A binder for this site on the putative Se/S carrier protein-like domain-containing protein from Eubacteriales has to handle a mixed surface, where hydrophobic side chains on a helix and a neighboring strand lie among lysines and arginines. It must bury the greasy part without leaving those charges short of partners.

Target: MKNYYILFANYTEGLLLHDLLKANGHKARISPTPRTIQGSVPCGMSLLVKEEDIEGVKACIEENKAVYHDIVETECLIKSDRNKFC

Starting nanobody: QVQLVESGGGLVQAGGSLRLSCAASGRISSDHDMAWFRQAPGKEREFVAAVFSDGSTFYADSVKGRFTISRDNAKNTVFLQMNSLKPEDTAVYYCAADEDGYISFHYDDYDYWGQGTQVTVSS

Modelled complex:
Amino acid sequence: MKNYYILFANYTEGLLLHDLLKANGHKARISPTPRTIQGSVPCGMSLLVKEEDIEGVKACIEENKAVYHDIVETECLIKSDRNKFC
Amino acid sequence: QVQLVESGGGLVQAGGSLRLSCAASGRISSDHDMAWFRQAPGKEREFVAAVFSDGSTFYADSVKGRFTISRDNAKNTVFLQMNSLKPEDTAVYYCAADEDGYISFHYDDYDYWGQGTQVTVSS
């Protein structure tokens, strides 16, 4: 099963997006960002979205022009080492 | 039956430290992610910190660098070490869990709450 991590530059972007998704009935969870996909993003927190929910979440983001950094697809839940937190 | 019991609160001078504990029982296990929230008088409960089942942690900006969340899975207990305390940290502190073990910034997404422990930081 594929999982999707929505990355954001800081705590505020993540909080706003999480609020928006909740207000529109979309499921997303706070999750540590796996080190292998965090790259240069300073915030080690992300929103985790399951494969079955991702298309609705993307549509909500587009309709509301929500701010985020990237959406990364993974084949499974990646066990993170130490993440750099916001 | 699920129970969450906080302890360790008290009165402390600004700059001081306290260590809170949250003992979990029932269906709440090491597989559940756990969170601390706090509620100051006249305000809603606000997110403080979370510890994930994989040991990762996450903190609200207002406490980052001063608070440390940890867990002892053998005792099914979560801790919040609070250092460099400020008067604005004065609140009732709650631990929380979701039935499915997930974390949210929103307090109304959690099914289980402890009764809370008062933390008062004097200036």
């Amino acid at each position: 099963m594929k999982n999707y991590y929505i990355l954001f530059a800081n705590y505020t972007e993540g909080l706003l997006l999480h609020d928006l998704l909740k207000a529109n009935g979309h499921k997303a969870r706070i999750s540590p960002t796996p080190r292998t996909i965090q790259g240069s993003v300073p915030c080690g927190m992300s929103l985790l979205v399951k494969e079955e929910d991702i298309e609705g979440v993307k549509a909500c983001i587009e309709e509301n022009k929500a701010v985020y950094h990237d959406i990364v697809e993974t084949e499974c839940l990646i066990k993170s080492d130490r993440n750099k937190f916001c | 039956q699920v129970q969450l019991v906080e302890s360790g609160g008290g009165l402390v001078q600004a700059g001081g430290s306290l260590r809170l504990s949250c003992a979990a029982s029932g269906r709440i296990s090491s597989d559940h992610d756990m969170a601390w929230f706090r509620q100051a008088p006249g305000k809603e409960r606000e997110f403080v910190a979370a510890v994930f089942s994989d040991g990762s942690t996450f903190y609200a900006d207002s406490v980052k660098g001063r608070f440390t969340i940890s867990r002892d899975n053998a005792k099914n207990t979560v801790f919040l070490q609070m250092n460099s305390l400020k008067p604005e940290d004065t609140a009732v502190y709650y631990c929380a869990a979701d039935e499915d073990g997930y974390i949210s910034f929103h307090y109304d997404d959690y099914d289980y709450w402890g009764q809370g422990t008062q933390v008062t930081v004097s200036s």

Numbering runs sequentially along each chain, without an antibody scheme. All structures and effects here were computed, and none was checked at the bench. Substitutions are always in the binder, and each variant was compared with the parent sequence, meaning the best design up to that point.

The first variant was F52->L + S104->D. In CDR2, F52 had rested against target I30, S31 and P32, while S104 in CDR3 had grazed H18 and I30. The pair was predicted to diminish binding. No reliable pose emerged, and neither substitution could be blamed individually.

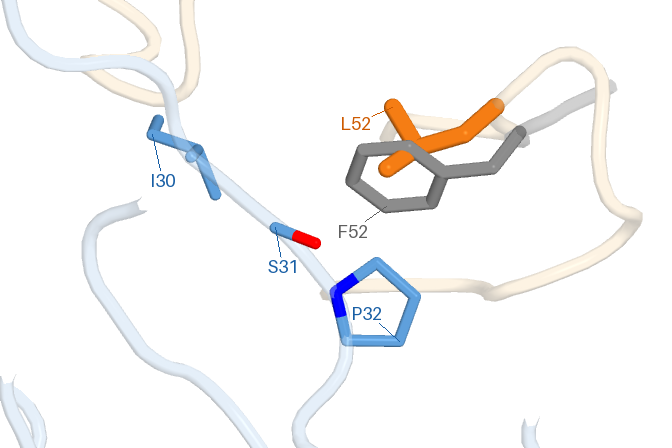
F52->L overlaid on the parent pose near target I30, S31 and P32, with the old side chain gray, the new one orange and target residues blue. Only one of the repeated predictions is pictured each time, with dashes for its possible hydrogen bonds; a bond that most other predictions lack is treated as absent in the text.

T57->Q + F58->M changed a CDR2 residue with no lasting contact and one that lay against target Y11 and M45. Predicted binding stayed about level, so the parent was kept. In a shifted pose, M58 touched I30 and M45, and binder D31 paired with target R82 while binder D61 left Y11, perhaps an even trade.

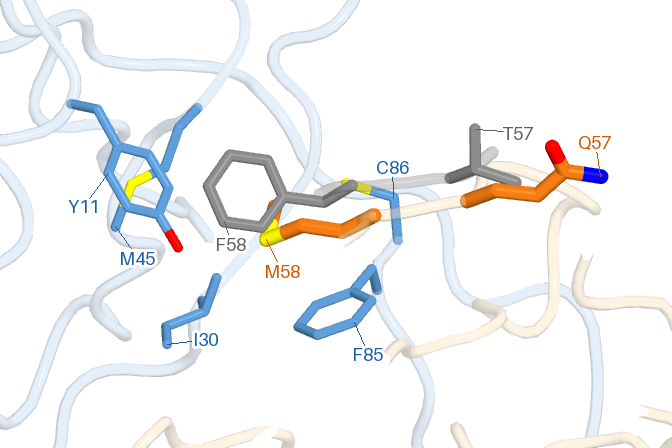
T57->Q + F58->M with target Y11, I30, M45, F85 and C86.

S56->N + Y102->N replaced a CDR2 contact with target P32 and a CDR3 contact with R29. Together they were predicted to diminish binding. The complex could not be modelled with confidence, leaving the cause open.

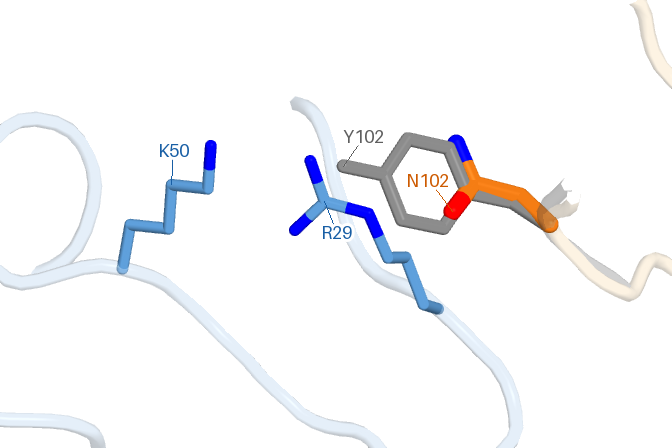
Y102->N overlaid on the parent pose beside target R29 and K50.

S104->H enlarged the serine that skimmed target H18 and I30. This was predicted to diminish binding, and no dependable pose was found. A ring may simply have been too bulky there.

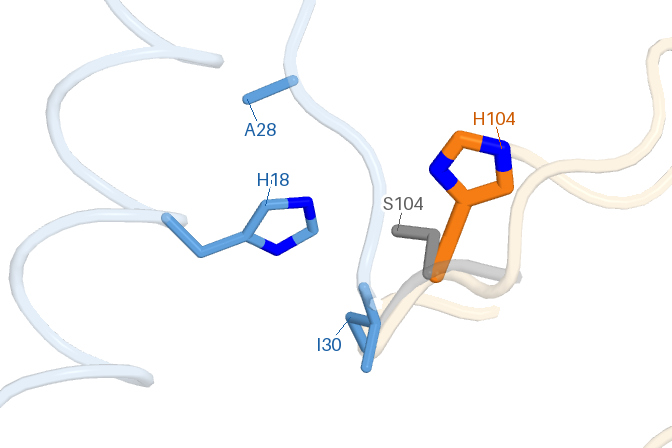
S104->H overlaid on the parent pose near target H18, A28 and I30.

H32->N + Y102->G combined a CDR1 position lacking steady contacts with removal of the ring that leaned on target R29. A large boost in binding was predicted, and this became the parent sequence. N32 still made no steady contact, and G102 only brushed R29, I30 and L48, but the pose moved. Binder D31 gained a backbone hydrogen bond to target K79, F52 reached F85, and D54 paired with R82, while the contacts of S56 with P32, F58 with M45 and D61 with Y11 went. Glycine plausibly let CDR3 settle against the strand, although its effect was never separated from that of N32.

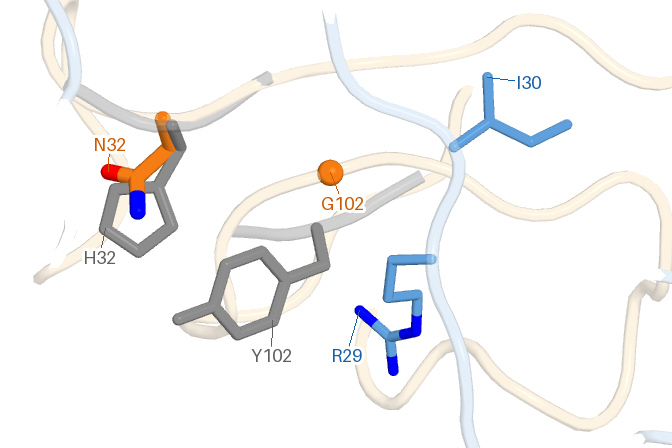
H32->N + Y102->G near target R29 and I30, with the old binder laid onto the new pose.

H106->Y altered a CDR3 residue that sat against target H18 and K22 and hydrogen-bonded to D19. The prediction was essentially unchanged, and histidine stayed. Tyrosine reproduced all three contacts, suggesting that either polar ring could serve, though binder S104 lost a hydrogen bond to H18.

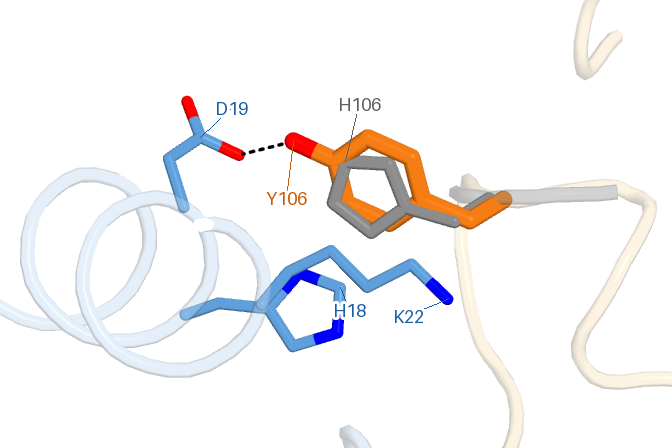
H106->Y with target H18, D19 and K22.

In S53->Y, the original CDR2 serine had only faint contact with target K79 and R82. The variant was predicted to diminish binding. Y53 lay against R82, but the D54 salt bridge to that arginine disappeared, as did binder F58's contact with F85. The new ring apparently cost more than it supplied.

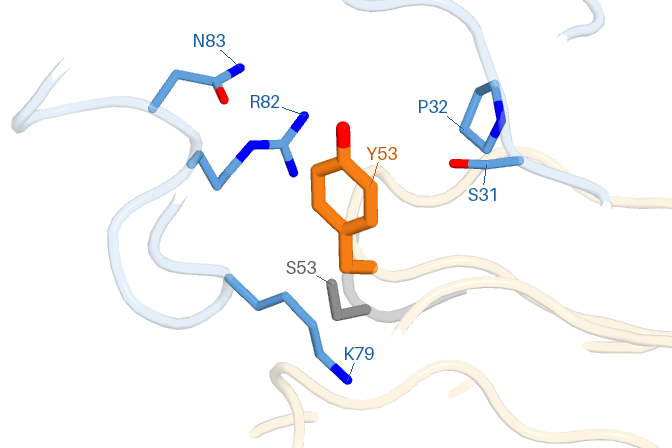
S53->Y with target S31, P32, K79, R82 and N83.

F52->Y added a hydroxyl to the ring nestled among target I30, S31, P32 and F85. Binding was predicted to diminish sharply, with no trustworthy pose. The spot probably lacked room or a hydrogen-bond partner for that oxygen.

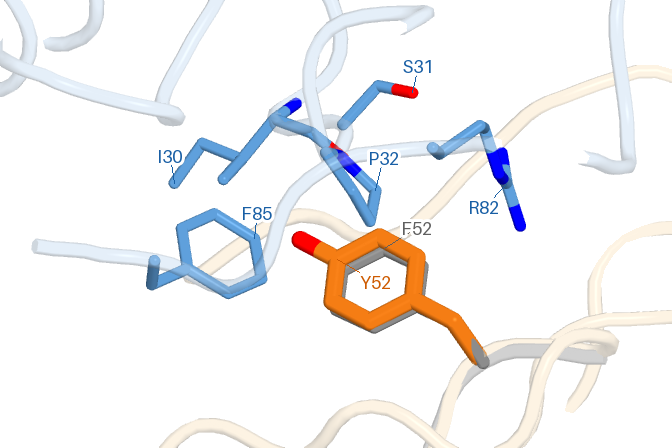
F52->Y overlaid on the parent pose among target I30, S31, P32, R82 and F85.

G102->R put a long cation where glycine had lightly touched target R29, I30 and L48. It was predicted to diminish binding greatly, and the model settled on no convincing pose. Crowding and repulsion from the nearby basic residues were both plausible causes.

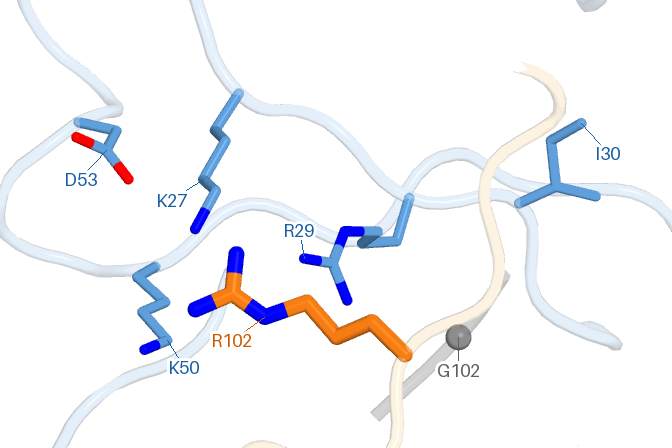
G102->R overlaid on the parent pose near target K27, R29, I30, K50 and D53.

D100->G removed a CDR3 carboxylate that formed salt bridges with target K27, R29 and K50. The model predicted diminished binding. Glycine held no steady contact, and the hydrogen bonds from binder S104 to H18 and H106 to D19 vanished. New links from binder D33 to R82 and from S53 to K79 and R82 seemingly could not make up for abandoning three positive charges.

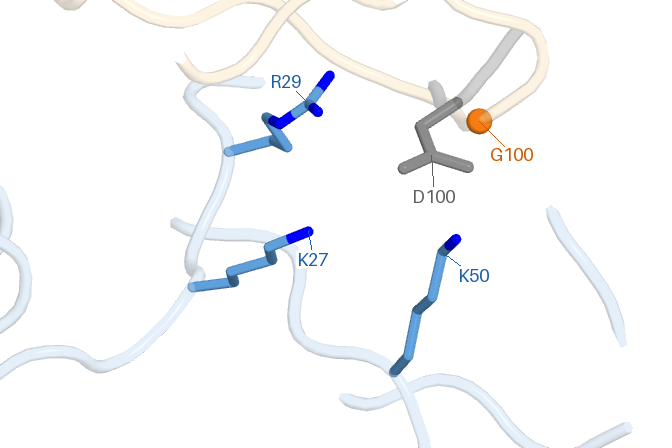
D100->G with target K27, R29 and K50.

H106->E exchanged the ring touching target H18, D19 and K22 for an acid, and was predicted to diminish binding. E106 formed a salt bridge with K22 but gave up H18 and D19. Elsewhere, binder D33 and S53 gained polar contacts, while D31, F52 and S104 each lost a contact. Unlike histidine or tyrosine, glutamate could not donate a hydrogen bond to D19 and may have repelled it.

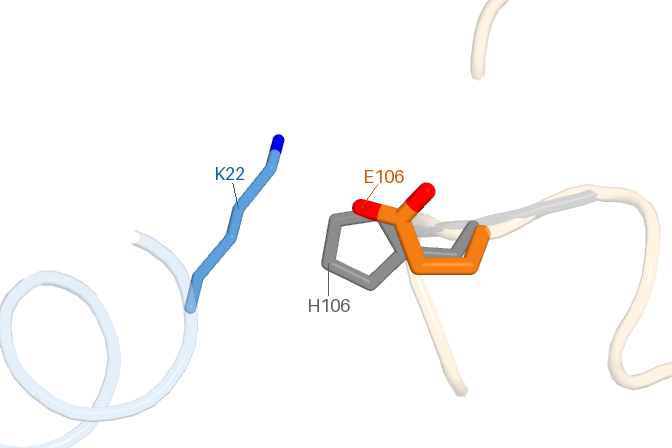
H106->E beside target K22, with the old binder laid onto the new pose.

D54->Y replaced the CDR2 partner of target R82. Here the prediction was for diminished binding. Y54 touched K79 and S80 and hydrogen-bonded to the K79 backbone, but these contacts were presumably worth less than the salt bridge.

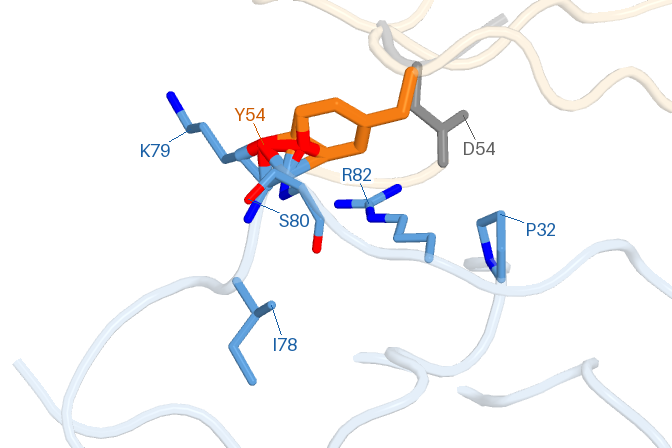
D54->Y with target P32, I78, K79, S80 and R82.

D109->E lengthened a CDR3 acid that had a salt bridge with target K22 and a backbone hydrogen bond to R29. It was predicted to boost binding and was carried forward. E109 kept both interactions and added a salt bridge with R29, while binder G102 gained a backbone hydrogen bond to the same arginine. The extra methylene likely let one carboxylate reach both cations.

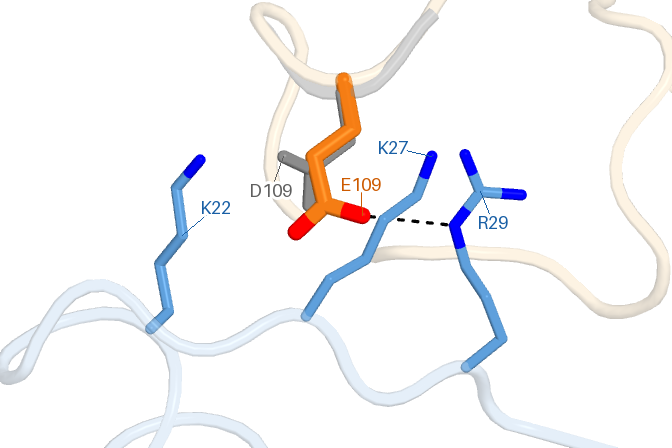
D109->E with target K22, K27 and R29.

F52->M + S56->M changed the ring against target I30, S31, P32 and F85, along with a serine at the fringe of P32, N83 and F85. The combination was predicted to diminish binding severely and gave no credible pose. Losing the rigid ring fitted the earlier results at position 52, but M56 could also have contributed.

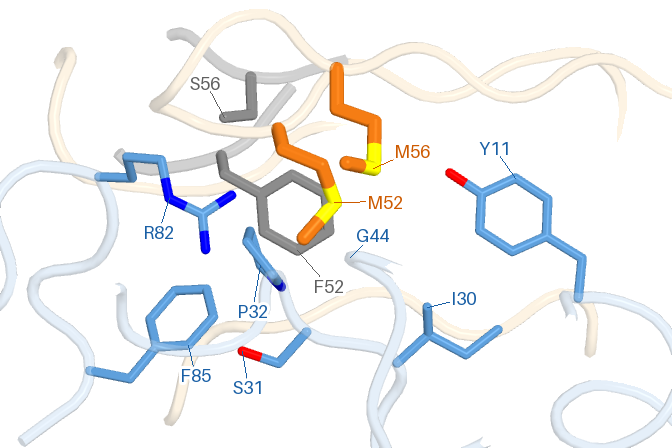
F52->M + S56->M overlaid on the parent pose near target Y11, I30, S31, P32, G44, R82 and F85.

D31->N neutralized a CDR1 residue with a backbone hydrogen bond to target K79. Predicted binding hardly moved, and the parent stood. N31 retained the bond, so the charge appeared dispensable.

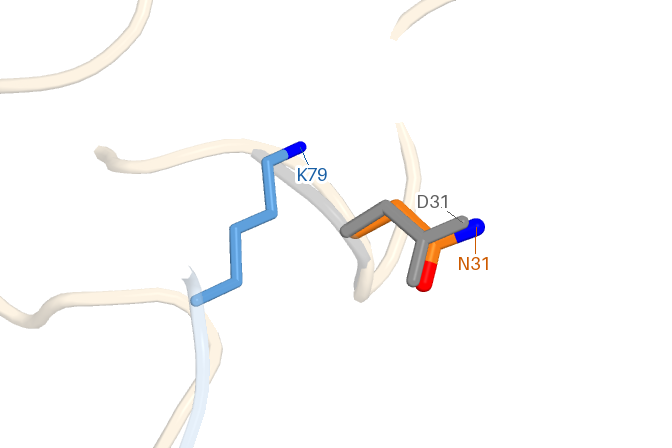
D31->N with target K79.

F105->L shrank a CDR3 side chain that lay against target L15, H18 and I30, at a position with a backbone hydrogen bond to H18. A boost in binding was predicted, making this the new parent sequence. Leucine kept the H18 and I30 interactions but no longer reached L15, and binder E109 lost its backbone bond to R29. Those losses did not explain the gain, though the smaller residue may have fitted more comfortably.

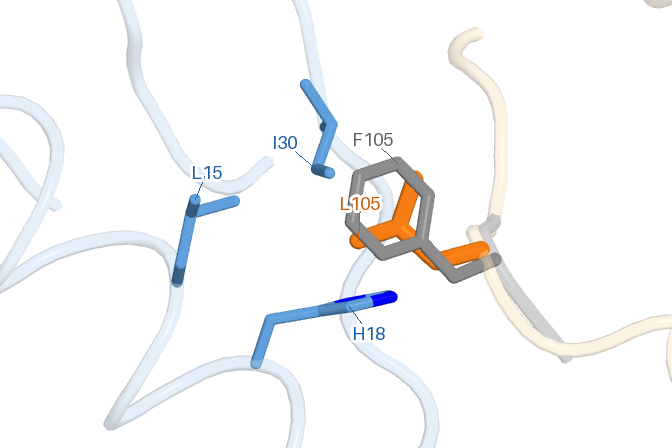
F105->L with target L15, H18 and I30.

The best design overall carried H32->N + Y102->G + F105->L + D109->E. It had a confidently modelled interface and was predicted to bind far better than the starting nanobody.

Final sequence: QVQLVESGGGLVQAGGSLRLSCAASGRISSDNDMAWFRQAPGKEREFVAAVFSDGSTFYADSVKGRFTISRDNAKNTVFLQMNSLKPEDTAVYYCAADEDGGISLHYDEYDYWGQGTQVTVSS

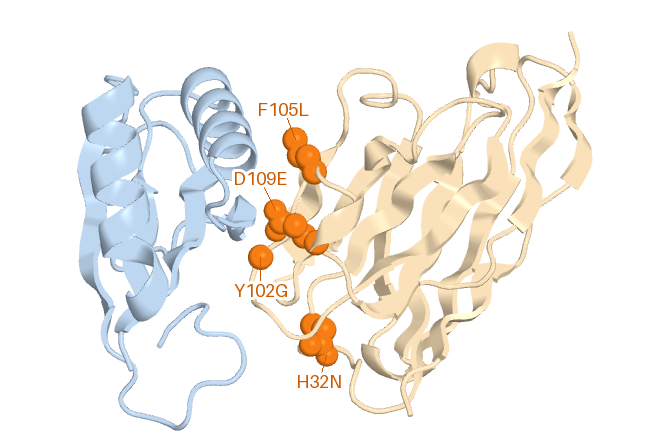
The final complex, with the target pale blue, the binder pale orange and the side chains that differ from the start as orange spheres.

The predictions favored a compact hydrophobic center flanked by well-placed acids. In the final model, binder F52 covered target I30, S31 and P32, F58 lay against L15 and M45, I103 paired backbone to backbone with I30, and L105 touched H18 and I30. Every variant that replaced F52 fared worse, whereas position 105 preferred leucine to phenylalanine. Around this center, binder D98, D100, D108 and E109 engaged target K22, K27, R29 and K50, with D100 serving three cations and glutamate outdoing aspartate at 109. Position 106 suited a ring able to donate a hydrogen bond to D19, and the best designs kept glycine at 102 and serine at 104. The substitutions to avoid, by these predictions, were arginine at 102, histidine at 104, an acid at 106, tyrosine at 52, 53 or 54, and glycine in place of D100.